# Reading a Minibinder Against an HU Domain-Containing Protein, Mutation by Mutation

The target is an HU domain-containing protein from Flavobacteriia, and the sequence here may be one domain of it.

Target sequence: MSITFKVLPKKNPQDLLAPEKFYATAIAAGETDLERLATLISYQCTVTESDCLAVLTSLEHNIIGELGEGRIVKLGRLGNFQVGISSEGKVTSGEVTANAIKKSRILFRPGKKLRQFLKTAQFKKTS

Starting binder, the first reference: SNLVDTDAPLVEAMGTFVRMEAERTGASPITQRVARLLENEARQLSDEEEDKLTRLAIKINILYMIVEAQARQ

Structure prediction before any mutation:
């Protein structure tokens, strides 16, 4: 089993005279949203699509809300999520204020099974 | 510990792992279909789509909880 990619050319936007370079790009097959997930789940149980969507939407909202409160969200199966920040470096600790924060992002601690899967991951070119 | 940025390669790996686990454990047909859809969505995202990557990673983790629950029944 492998992670599939294809190769696509990209031009250097800073030097249009330079030759194209080729990069590995994940294969796109489609996308899904919570509405689609709710529809699929509703076909299998007695809960309506609207109720499934409400539950899934509420769960997503609350997980994101807990992260916004600075909490670690332990989903437990593949790993844990938390908010991380980056800041400008300052010479003294007193100079580090909220204005020094440049970016916030989501950090993930992969679980054991995901880490083991990644160690054995193989990549396959399709075209 | 090993905290990493949530990025497109990581989210795709999560999606692939969960799809494979849903197949291996014989999860319900709808669960297997959802797993394939989430894996495919992960393949479309780039690192610049940080909000979409975060939301998808959460969905994939929730789906894995469902896969494990179905495997215990």
């Amino acid at each position: 089993m492998s992670i599939t990619f294809k190769v696509l050319p990209k031009k250097n936007p800073q030097d249009l005279l330079a030759p194209e370079k080729f990069y590995a790009t994940a294969i796109a097959a489609g996308e899904t949203d919570l509405e689609r997930l709710a529809t699929l789940i509703s076909y299998q149980c007695t809960v309506t699509e609207s109720d499934c969507l409400a539950v899934l939407t509420s769960l997503e909202h609350n997980i994101i809300g807990e992260l916004g409160e600075g909490r670690i969200v332990k989903l437990g199966r593949l790993g844990n999520f938390q908010v991380g920040i980056s800041s400008e470096g300052k010479v003294t600790s007193g100079e580090v204020t909220a204005n020094a924060i440049k970016k916030s992002r989501i950090l993930f601690r992969p679980g054991k099974k995901l880490r083991q899967f990644l160690k054995t991951a193989q990549f396959k070119k399709t075209s | 510990s090993n905290l990493v940025d949530t990025d497109a390669p990581l989210v795709e790996a999560m999606g692939t792992f969960v799809r494979m686990e849903a197949e291996r454990t014989g999860a319900s047909p709808i669960t297997q279909r959802v797993a394939r859809l989430l894996e495919n969505e992960a393949r479309q995202l780039s690192d610049e789509e940080e909000d979409k990557l975060t939301r998808l990673a959460i969905k994939i983790n929730i789906l894995y909880m469902i896969v494990e629950a179905q495997a215990r029944q």

Every structure and every effect on binding described here was computed by a prediction model, not measured.

## Leu3 to Glu

Binder Leu3 sits in the loop at the start of the chain. In the reference it lay against the target's Gln82, Leu107 and Arg109. The mutation swapped its greasy side chain for a negatively charged one.

In the Leu3 to Glu variant, the bond with the target was predicted to be weaker than in the reference, which therefore stayed unchanged. The model did not settle on a reliable bound arrangement, so there are no new contacts to read. A likely reason is that a charged group is a poor substitute for a greasy one beside Leu107, even with Arg109 close by.

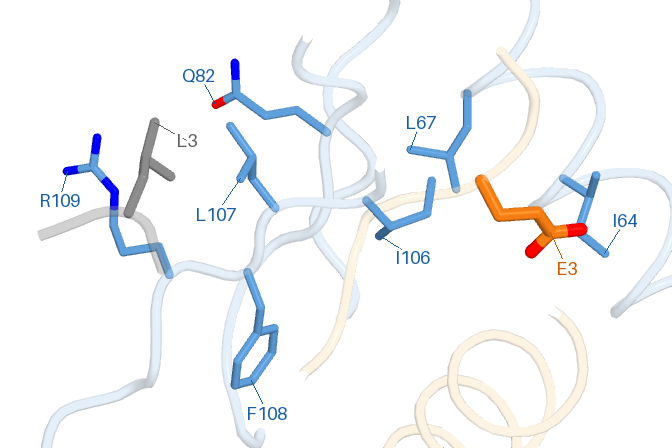
Leu3 to Glu laid onto the earlier design's pose, with the old side chain gray, the new one orange and target residues including Gln82, Leu107 and Arg109 in blue. In every panel, a dashed line is a polar contact in that particular model; a bond that most other predictions lack is treated as absent in the text.

## Glu50 to Arg

Glu50 lies near the start of the binder's third helix, where it formed a salt bridge with the target's Lys103. Arginine reversed the charge.

Bottom line on Glu50 to Arg: poorer predicted binding, and the reference was kept. Again the modelled complex was too uncertain to give trustworthy contacts. The probable cause is simple: a positive side chain cannot pair with a positive lysine and would tend to repel it.

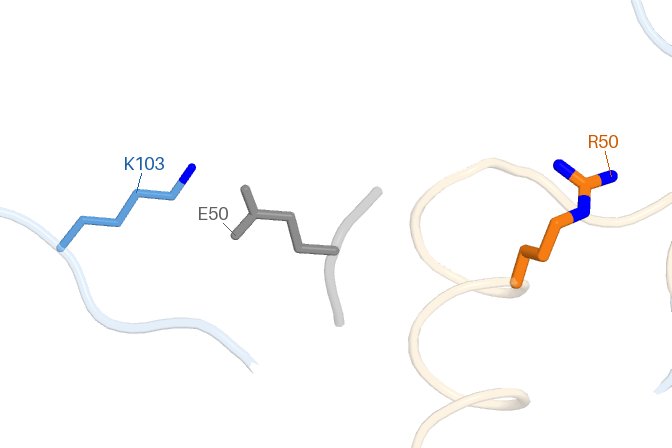
Glu50 to Arg laid onto the earlier design's pose, beside target Lys103.

## Met14 to Phe

Met14, on the binder's first helix, touched three greasy target residues: Leu78, Phe108 and Leu114. Phenylalanine is also greasy, but it replaces a slender chain with a broad aromatic ring.

Met14 to Phe, predicted call: worse. The reference stood. No dependable pose emerged, so the contacts cannot say what went wrong. Since both side chains are greasy, the ring's different shape is a more plausible culprit than polarity.

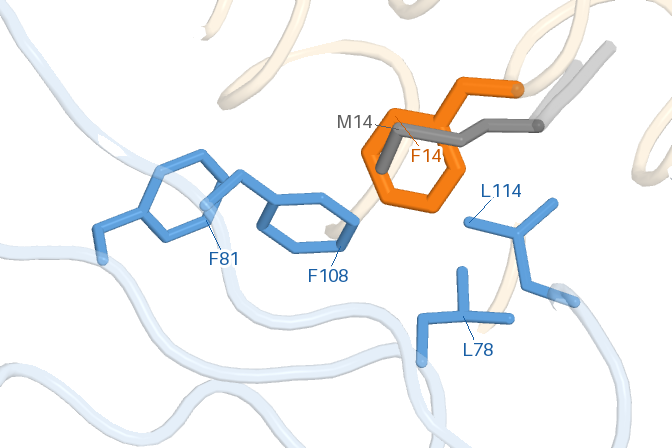
Met14 to Phe, with target Leu78, Phe81, Phe108 and Leu114.

## Ala13 to His

Ala13 is Met14's neighbor on the first helix. Its small side chain only grazed the target's Leu114, Phe117 and Leu118. Histidine is larger and more polar.

In the Ala13 to His variant, the bond with the target was predicted to be weaker than in the reference, so the candidate was dropped. The model gave no reliable placement for the new side chain. One possible reason is that a polar ring is poorly matched to such a greasy patch.

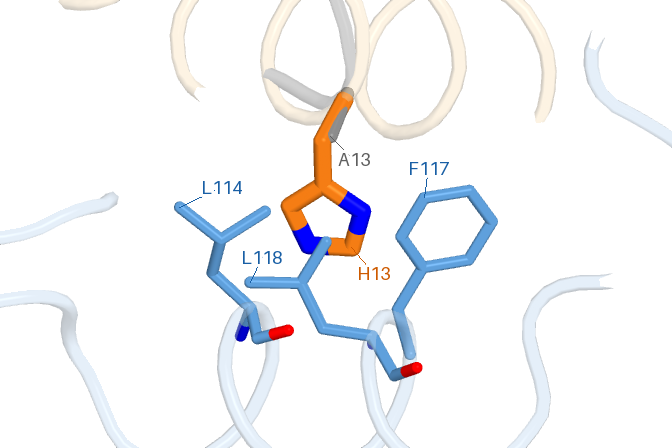
Ala13 to His laid onto the earlier design's pose, near target Leu114, Phe117 and Leu118.

## Arg33 to Asn

Arg33, on the binder's second helix, sat close to the target's Arg36, two positive charges near each other. Asparagine removed the binder's charge and shortened the side chain.

Bottom line on Arg33 to Asn: predicted binding unaffected, and the reference did not change. Asn33 made only slight contact with Arg36, while binder Leu3 picked up a contact with target Phe108. Relieving the like-charge pair may have been offset by the shorter side chain's limited reach.

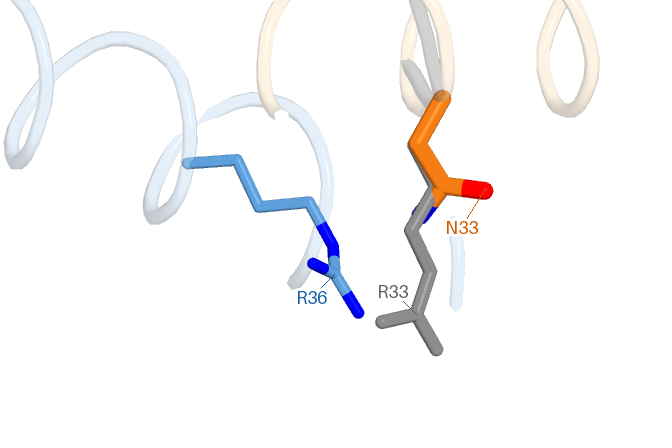
Arg33 to Asn, with the old binder laid onto the new pose, near target Arg36.

## Thr6 to Ile, with Ile30 to Thr

This candidate carried two mutations. Thr6, in the first loop, paired backbone to backbone with the target's Ile106, and its side chain also hydrogen-bonded to that residue's backbone. Ile30, at the start of the second helix, rested on target Leu40. One position became greasier and the other more polar.

Thr6 to Ile with Ile30 to Thr, predicted call: much better. Both mutations were carried into a new reference.

Ile6 now lay against the target's Phe81, Ile106, Leu107 and Phe108, while Thr30 met Cys45, Thr48 and Glu49. Nearby, the side chains of binder Ser28 and Thr31 gained hydrogen bonds to the backbone of Cys45, and Ser28 also touched Thr46. Some contacts disappeared: Leu10 with Phe108, Met14 with Leu78, and Arg55 with Ile64. A greasy residue at 6 and a small polar one at 30 appear to match their new surroundings, but the pair was tested together, so the gain cannot be divided between them.

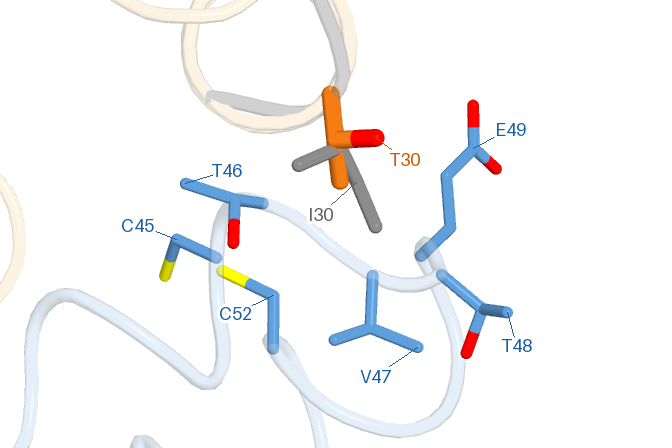
Ile30 to Thr, with the old binder laid onto the new pose, near target Cys45, Thr46, Val47, Thr48, Glu49 and Cys52.

## Ile6 to Met, with Phe17 to Lys

The newly placed Ile6 touched Phe81, Ile106, Leu107 and Phe108. Phe17, on the first helix, filled a site formed by the target's Leu78, Lys113, Leu114 and Phe117. This candidate made the first residue longer and more flexible, and turned the second from aromatic to positively charged.

In the Ile6 to Met and Phe17 to Lys variant, the bond with the target was predicted to be much weaker than in the reference, which was retained. Neither new side chain had a trustworthy position. Lys17 is the likelier problem, since it would put a positive charge near Lys113 and among greasy residues, but the two changes were not separated.

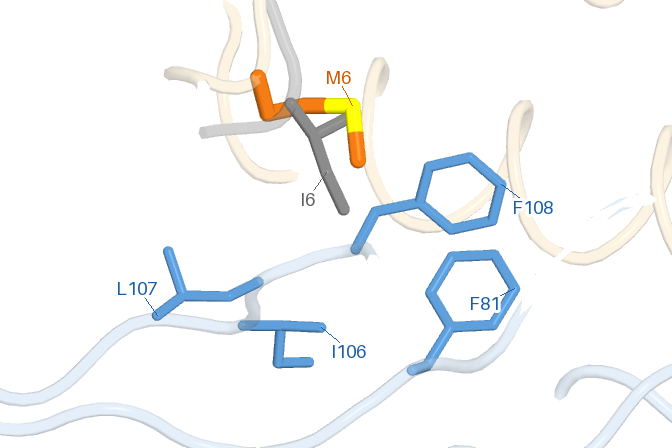
Ile6 to Met laid onto the earlier design's pose, near target Phe81, Ile106, Leu107 and Phe108.

## Ser1 to Val, with Glu68 to Asp

Ser1, at the very start of the binder, lightly touched the target's Arg109. Glu68, on the third helix, lay against Arg77. Valine made the first position greasier, while aspartate kept the negative charge at 68 on a shorter side chain.

Bottom line on Ser1 to Val with Glu68 to Asp: predicted binding unaffected, with no change of reference. Val1 gained a backbone hydrogen bond to Arg109 and contacts with Arg109 and Arg115. Asp68 formed a salt bridge with Arg77 but also sat near the like-charged Glu35. Elsewhere, Leu3 reached Phe108, Arg72 came close to Arg77, and Gln73 lost a hydrogen bond with Ser42. Gains and losses may simply have balanced.

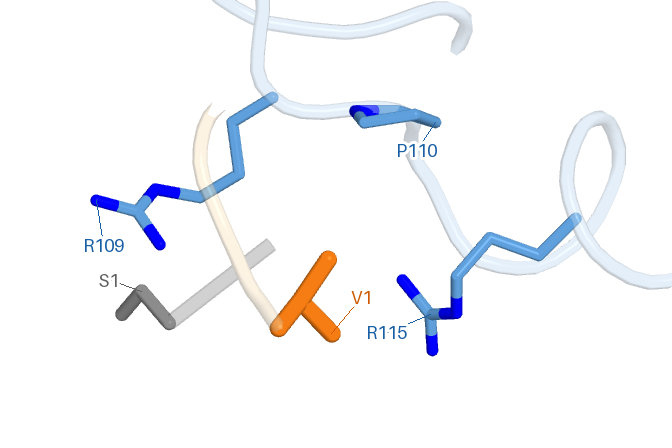
Ser1 to Val, near target Arg109, Pro110 and Arg115.

## Asn2 to Asp

Asn2, also in the opening loop, brushed the target's Phe108, Arg109, Pro110 and Arg115. Aspartate is similar in size but adds a negative charge.

Asn2 to Asp, predicted call: no difference. The reference remained in place. Asp2 still touched Phe108, Arg109 and Pro110 only lightly, and no salt bridge formed with the nearby arginines. Leu3 gained a contact with Phe108. With such loose contact, the added charge probably had little to act on.

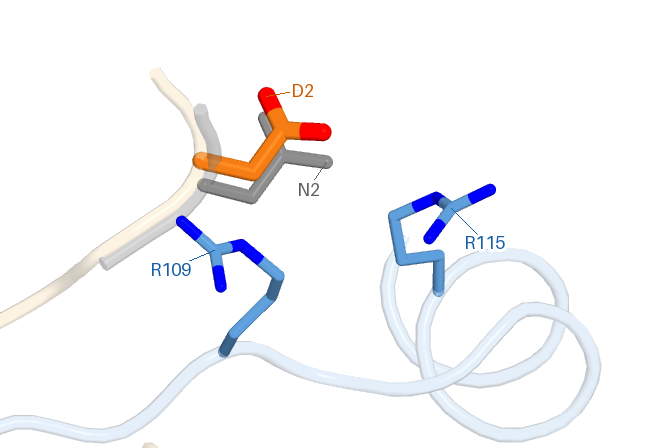
Asn2 to Asp, near target Arg109 and Arg115.

## Asn61 to Ala

Asn61 lies in the middle of the binder's third helix. Its polar side chain was surrounded by the target's Leu75, Leu78, Phe81 and Phe108. Alanine is smaller and has no polar group.

In the Asn61 to Ala variant, the bond with the target was predicted to be stronger than in the reference, so this mutation was carried forward and defined a new one.

Ala61 kept its contacts with Leu75, Leu78 and Phe81 but not with Phe108. Met14 regained Leu78, and Thr30 touched Thr46. The improvement probably came from removing a polar group from greasy surroundings, which apparently outweighed the lost contact.

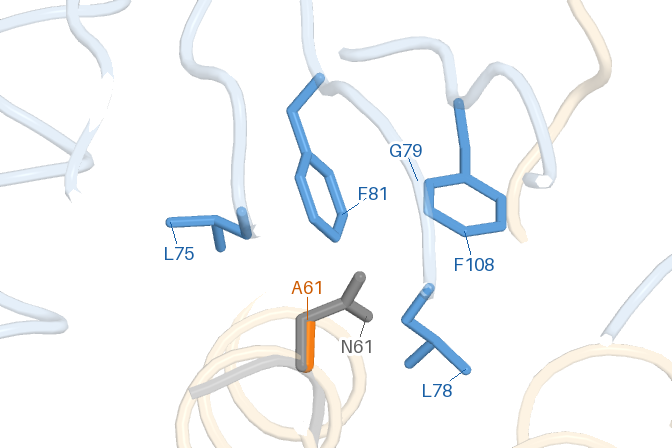
Asn61 to Ala, near target Leu75, Leu78, Gly79, Phe81 and Phe108.

## Ala13 to Tyr, with Ala69 to Phe

Ala13 returned, this time as tyrosine; in the reference it grazed Phe117 and Leu118. Ala69, late in the third helix, rested on the target's Ala38 and became phenylalanine. Both changes added an aromatic ring.

Bottom line on Ala13 to Tyr with Ala69 to Phe: predicted binding unaffected, and neither mutation was kept. Tyr13 lay against Leu118, and Phe69 reached Ala38, Thr39 and Ser42. Thr30's side chain gained a hydrogen bond to the backbone of Val47, and Met65 touched Glu35. In exchange, Leu63 lost Leu56, and Gln70's side chain lost its hydrogen bond to the backbone of Ser42. The extra aromatic surface may have been paid for by those losses.

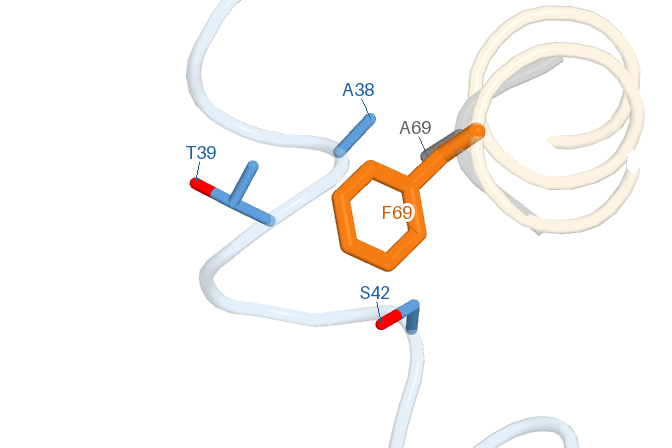
Ala69 to Phe, near target Ala38, Thr39 and Ser42.

## Ile66 to Val, with Arg72 to Val

Ile66, on the third helix, touched the target's Ile41, Ser42 and Cys45. Arg72, near the end of that helix, only skimmed Glu35 and Thr39. Valine trimmed the first slightly and removed the charge from the second.

Ile66 to Val with Arg72 to Val, predicted call: no difference. The reference carried on. Val66 kept all three neighbors, while Val72 had no lasting contact with the target. That fits a conservative swap at one position and a loosely engaged residue at the other.

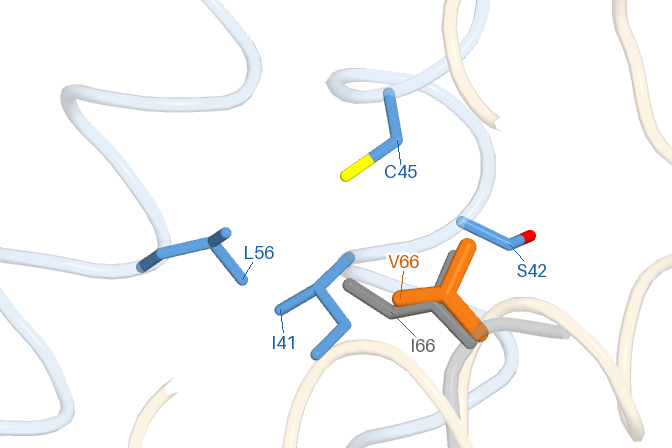
Ile66 to Val, near target Ile41, Ser42, Cys45 and Leu56.

## Leu37 to Met, with Leu63 to Met

Leu37, on the second helix, lightly touched the target's Glu49. Leu63, on the third, lay against Leu56. Both became methionine, which is greasy but more flexible.

In the Leu37 to Met and Leu63 to Met variant, the bond with the target was predicted to be as strong as in the reference, which was not replaced. Met37 skimmed Glu49 and Leu53, and Met63 held on to Leu56. Contacts between Thr30 and Thr46, and between Lys59 and Leu56, were lost. Keeping both positions greasy probably preserved most of what mattered.

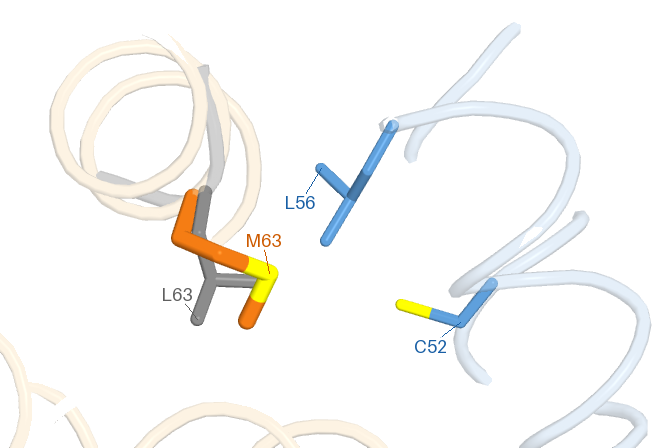
Leu63 to Met, near target Cys52 and Leu56.

## Asp5 to Val, with Ala57 to Ser

Asp5, in the first loop, formed a salt bridge with the target's Arg105. Ala57, on the third helix, rested on Phe81. Valine removed the charge at 5, and serine added a small polar group at 57.

Bottom line on Asp5 to Val with Ala57 to Ser: predicted binding unaffected, leaving the reference as it was. Val5 only grazed Arg105 and Leu107, while Ser57 stayed against Phe81. Binder Glu50 formed a salt bridge with Arg105, which may have compensated for losing Asp5's charge.

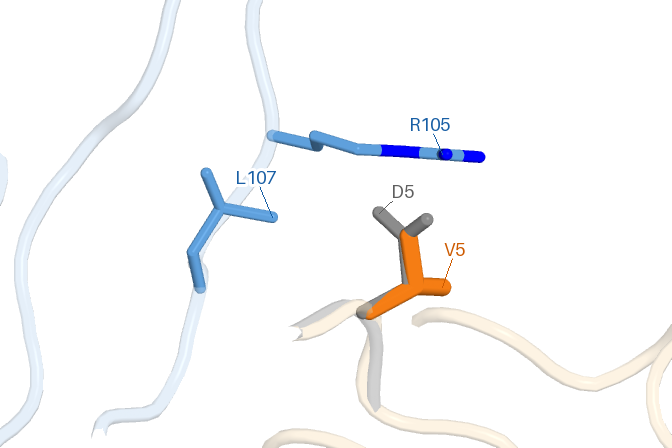
Asp5 to Val, near target Arg105 and Leu107.

## Asn2 to His

Asn2 still made light contact with Phe108, Arg109 and Pro110. Histidine offered a larger, ring-shaped side chain.

Asn2 to His, predicted call: no difference. The reference was unchanged. His2 touched the same three residues just as loosely, and Leu63 lost its contact with Leu56. As with aspartate, the side chain here seems too weakly engaged to matter much.

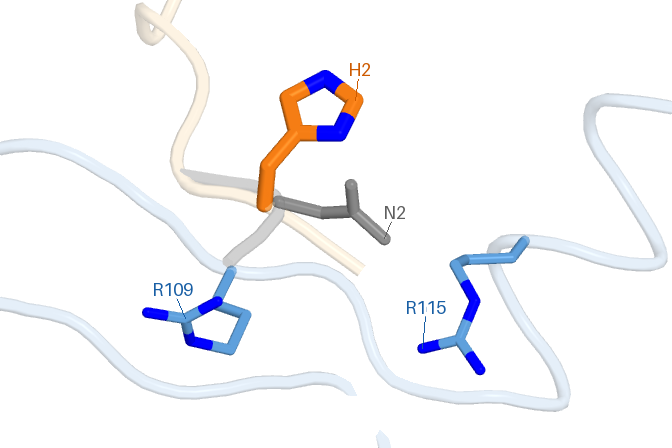
Asn2 to His, near target Arg109 and Arg115.

## Met14 to Phe, with Phe17 to Tyr

Here phenylalanine was tried again at 14, now in the improved background, alongside tyrosine at 17. Met14 touched Leu78, Phe108 and Leu114; Phe17 touched Leu78, Lys113, Leu114 and Phe117. Tyrosine keeps the ring but adds a polar hydroxyl.

In the Met14 to Phe and Phe17 to Tyr variant, the bond with the target was predicted to be much weaker than in the reference, so neither change was adopted. Phe14 kept all its predecessor's contacts, but Tyr17 lost Lys113. Val18 and Ala61 both lost Leu78, and Arg24 was no longer near Lys113. These shifts hint at a poorer fit around Leu78, though they do not fully explain so large a drop.

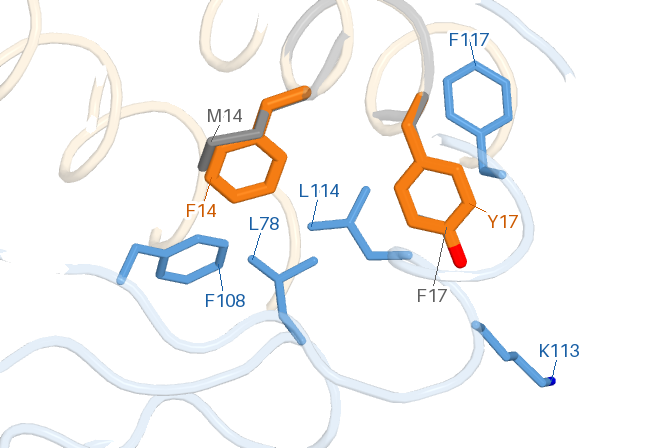
Phe17 to Tyr and Met14 to Phe, near target Leu78, Phe108, Lys113, Leu114 and Phe117.

## Met14 to Phe, on its own

This candidate isolated the change at 14 in the same reference, leaving Phe17 intact.

Bottom line on Met14 to Phe alone: poorer predicted binding, and methionine stayed. Phe14 touched Phe108 and Leu114 but not Leu78, and Val18 lost Leu78 too. Ala69 lost Ala38, while Met65 gained it and Arg72 formed a salt bridge with Glu35. The broad ring probably fits less well beside Leu78 than methionine's slim chain. The drop was smaller than for the double mutant, which suggests that tyrosine at 17 did harm of its own.

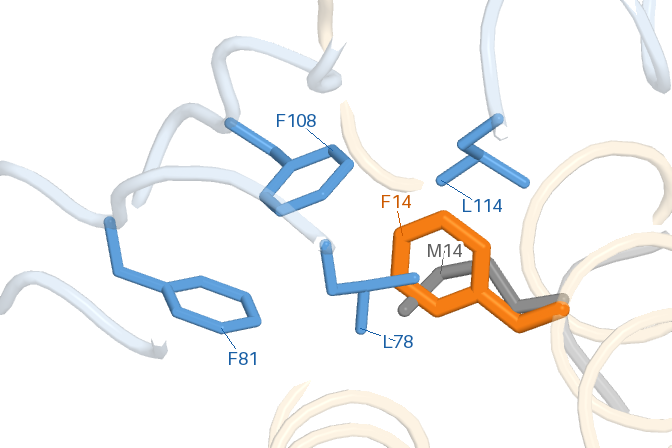
Met14 to Phe, near target Leu78, Phe81, Phe108 and Leu114.

## Leu38 to Ile

Leu38, on the second helix, only skimmed the target's Leu56. Isoleucine is equally greasy but branched differently.

Leu38 to Ile, predicted call: no difference. The reference held. Ile38 made the same faint contact, though Leu63 lost Leu56. A near-equal swap at a lightly used position would be expected to change little.

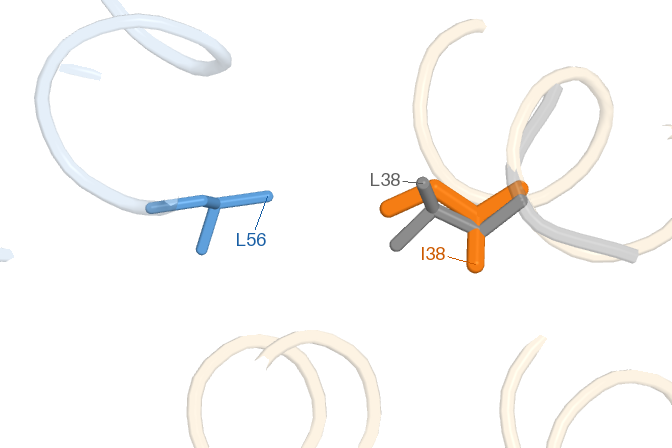
Leu38 to Ile, near target Leu56.

## Met14 to Arg, with Thr16 to Gly

Met14 again touched Leu78, Phe108 and Leu114, and Thr16 lay against Phe117. Arginine brought a positive charge to 14, while glycine removed the side chain at 16.

In the Met14 to Arg and Thr16 to Gly variant, the bond with the target was predicted to be much weaker than in the reference. The model offered no reliable pose. A charge among greasy residues is a likely contributor, but the loss of Thr16's side chain may have added to it.

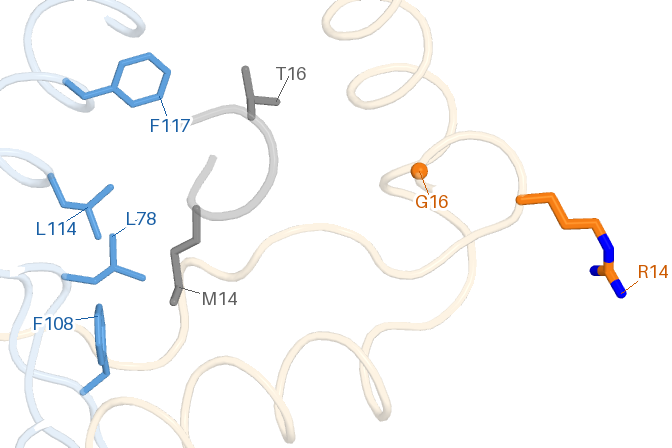
Met14 to Arg and Thr16 to Gly laid onto the earlier design's pose, near target Leu78, Phe108, Leu114 and Phe117.

## The best design

The overall best is the starting binder with Thr6 to Ile, Ile30 to Thr and Asn61 to Ala. It is predicted to bind far better than the start.

Final binder: SNLVDIDAPLVEAMGTFVRMEAERTGASPTTQRVARLLENEARQLSDEEEDKLTRLAIKIAILYMIVEAQARQ

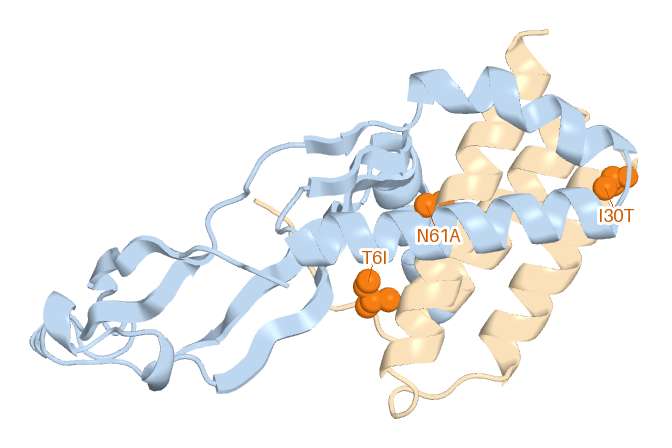
The whole final complex, with the target pale blue, the binder pale orange and the side chains that differ from the start shown as orange spheres.

## What this target wants from a binder

The predictions favor a greasy core built around the target's Leu75, Leu78, Phe81, Phe108, Leu114 and Phe117. Binder positions 3, 6, 14, 17 and 61 all face parts of it. Leucine suits 3, where glutamate was predicted worse. Methionine suits 14, where phenylalanine was predicted worse in both backgrounds and arginine failed alongside a second change. Phenylalanine looks best at 17, although lysine and tyrosine were tried there only in combination. At 61, small and nonpolar is favored over asparagine.

Isoleucine at 6 and threonine at 30 arrived together with a large predicted gain, so the pair is worth keeping even though their separate shares are unknown. Around Cys45, small polar side chains such as Ser28 and Thr31 can hydrogen-bond to the target's backbone.

Charge should complement the target. An acid at 50 is favored near Lys103 and Arg105, and an acid at 68 can pair with Arg77. The acid at 5 seems more expendable, at least when 57 changes with it.

Positions 1, 2, 37, 38, 63, 66, 69 and 72 accepted the changes tried with little predicted effect, though several were tested only in pairs. Position 13 is less forgiving: histidine was predicted worse in the starting design, while tyrosine, paired with a change at 69, was neutral later on. The main things to avoid are charged or polar groups in the greasy core, bulky rings at 14, and positive charges facing the target's lysines.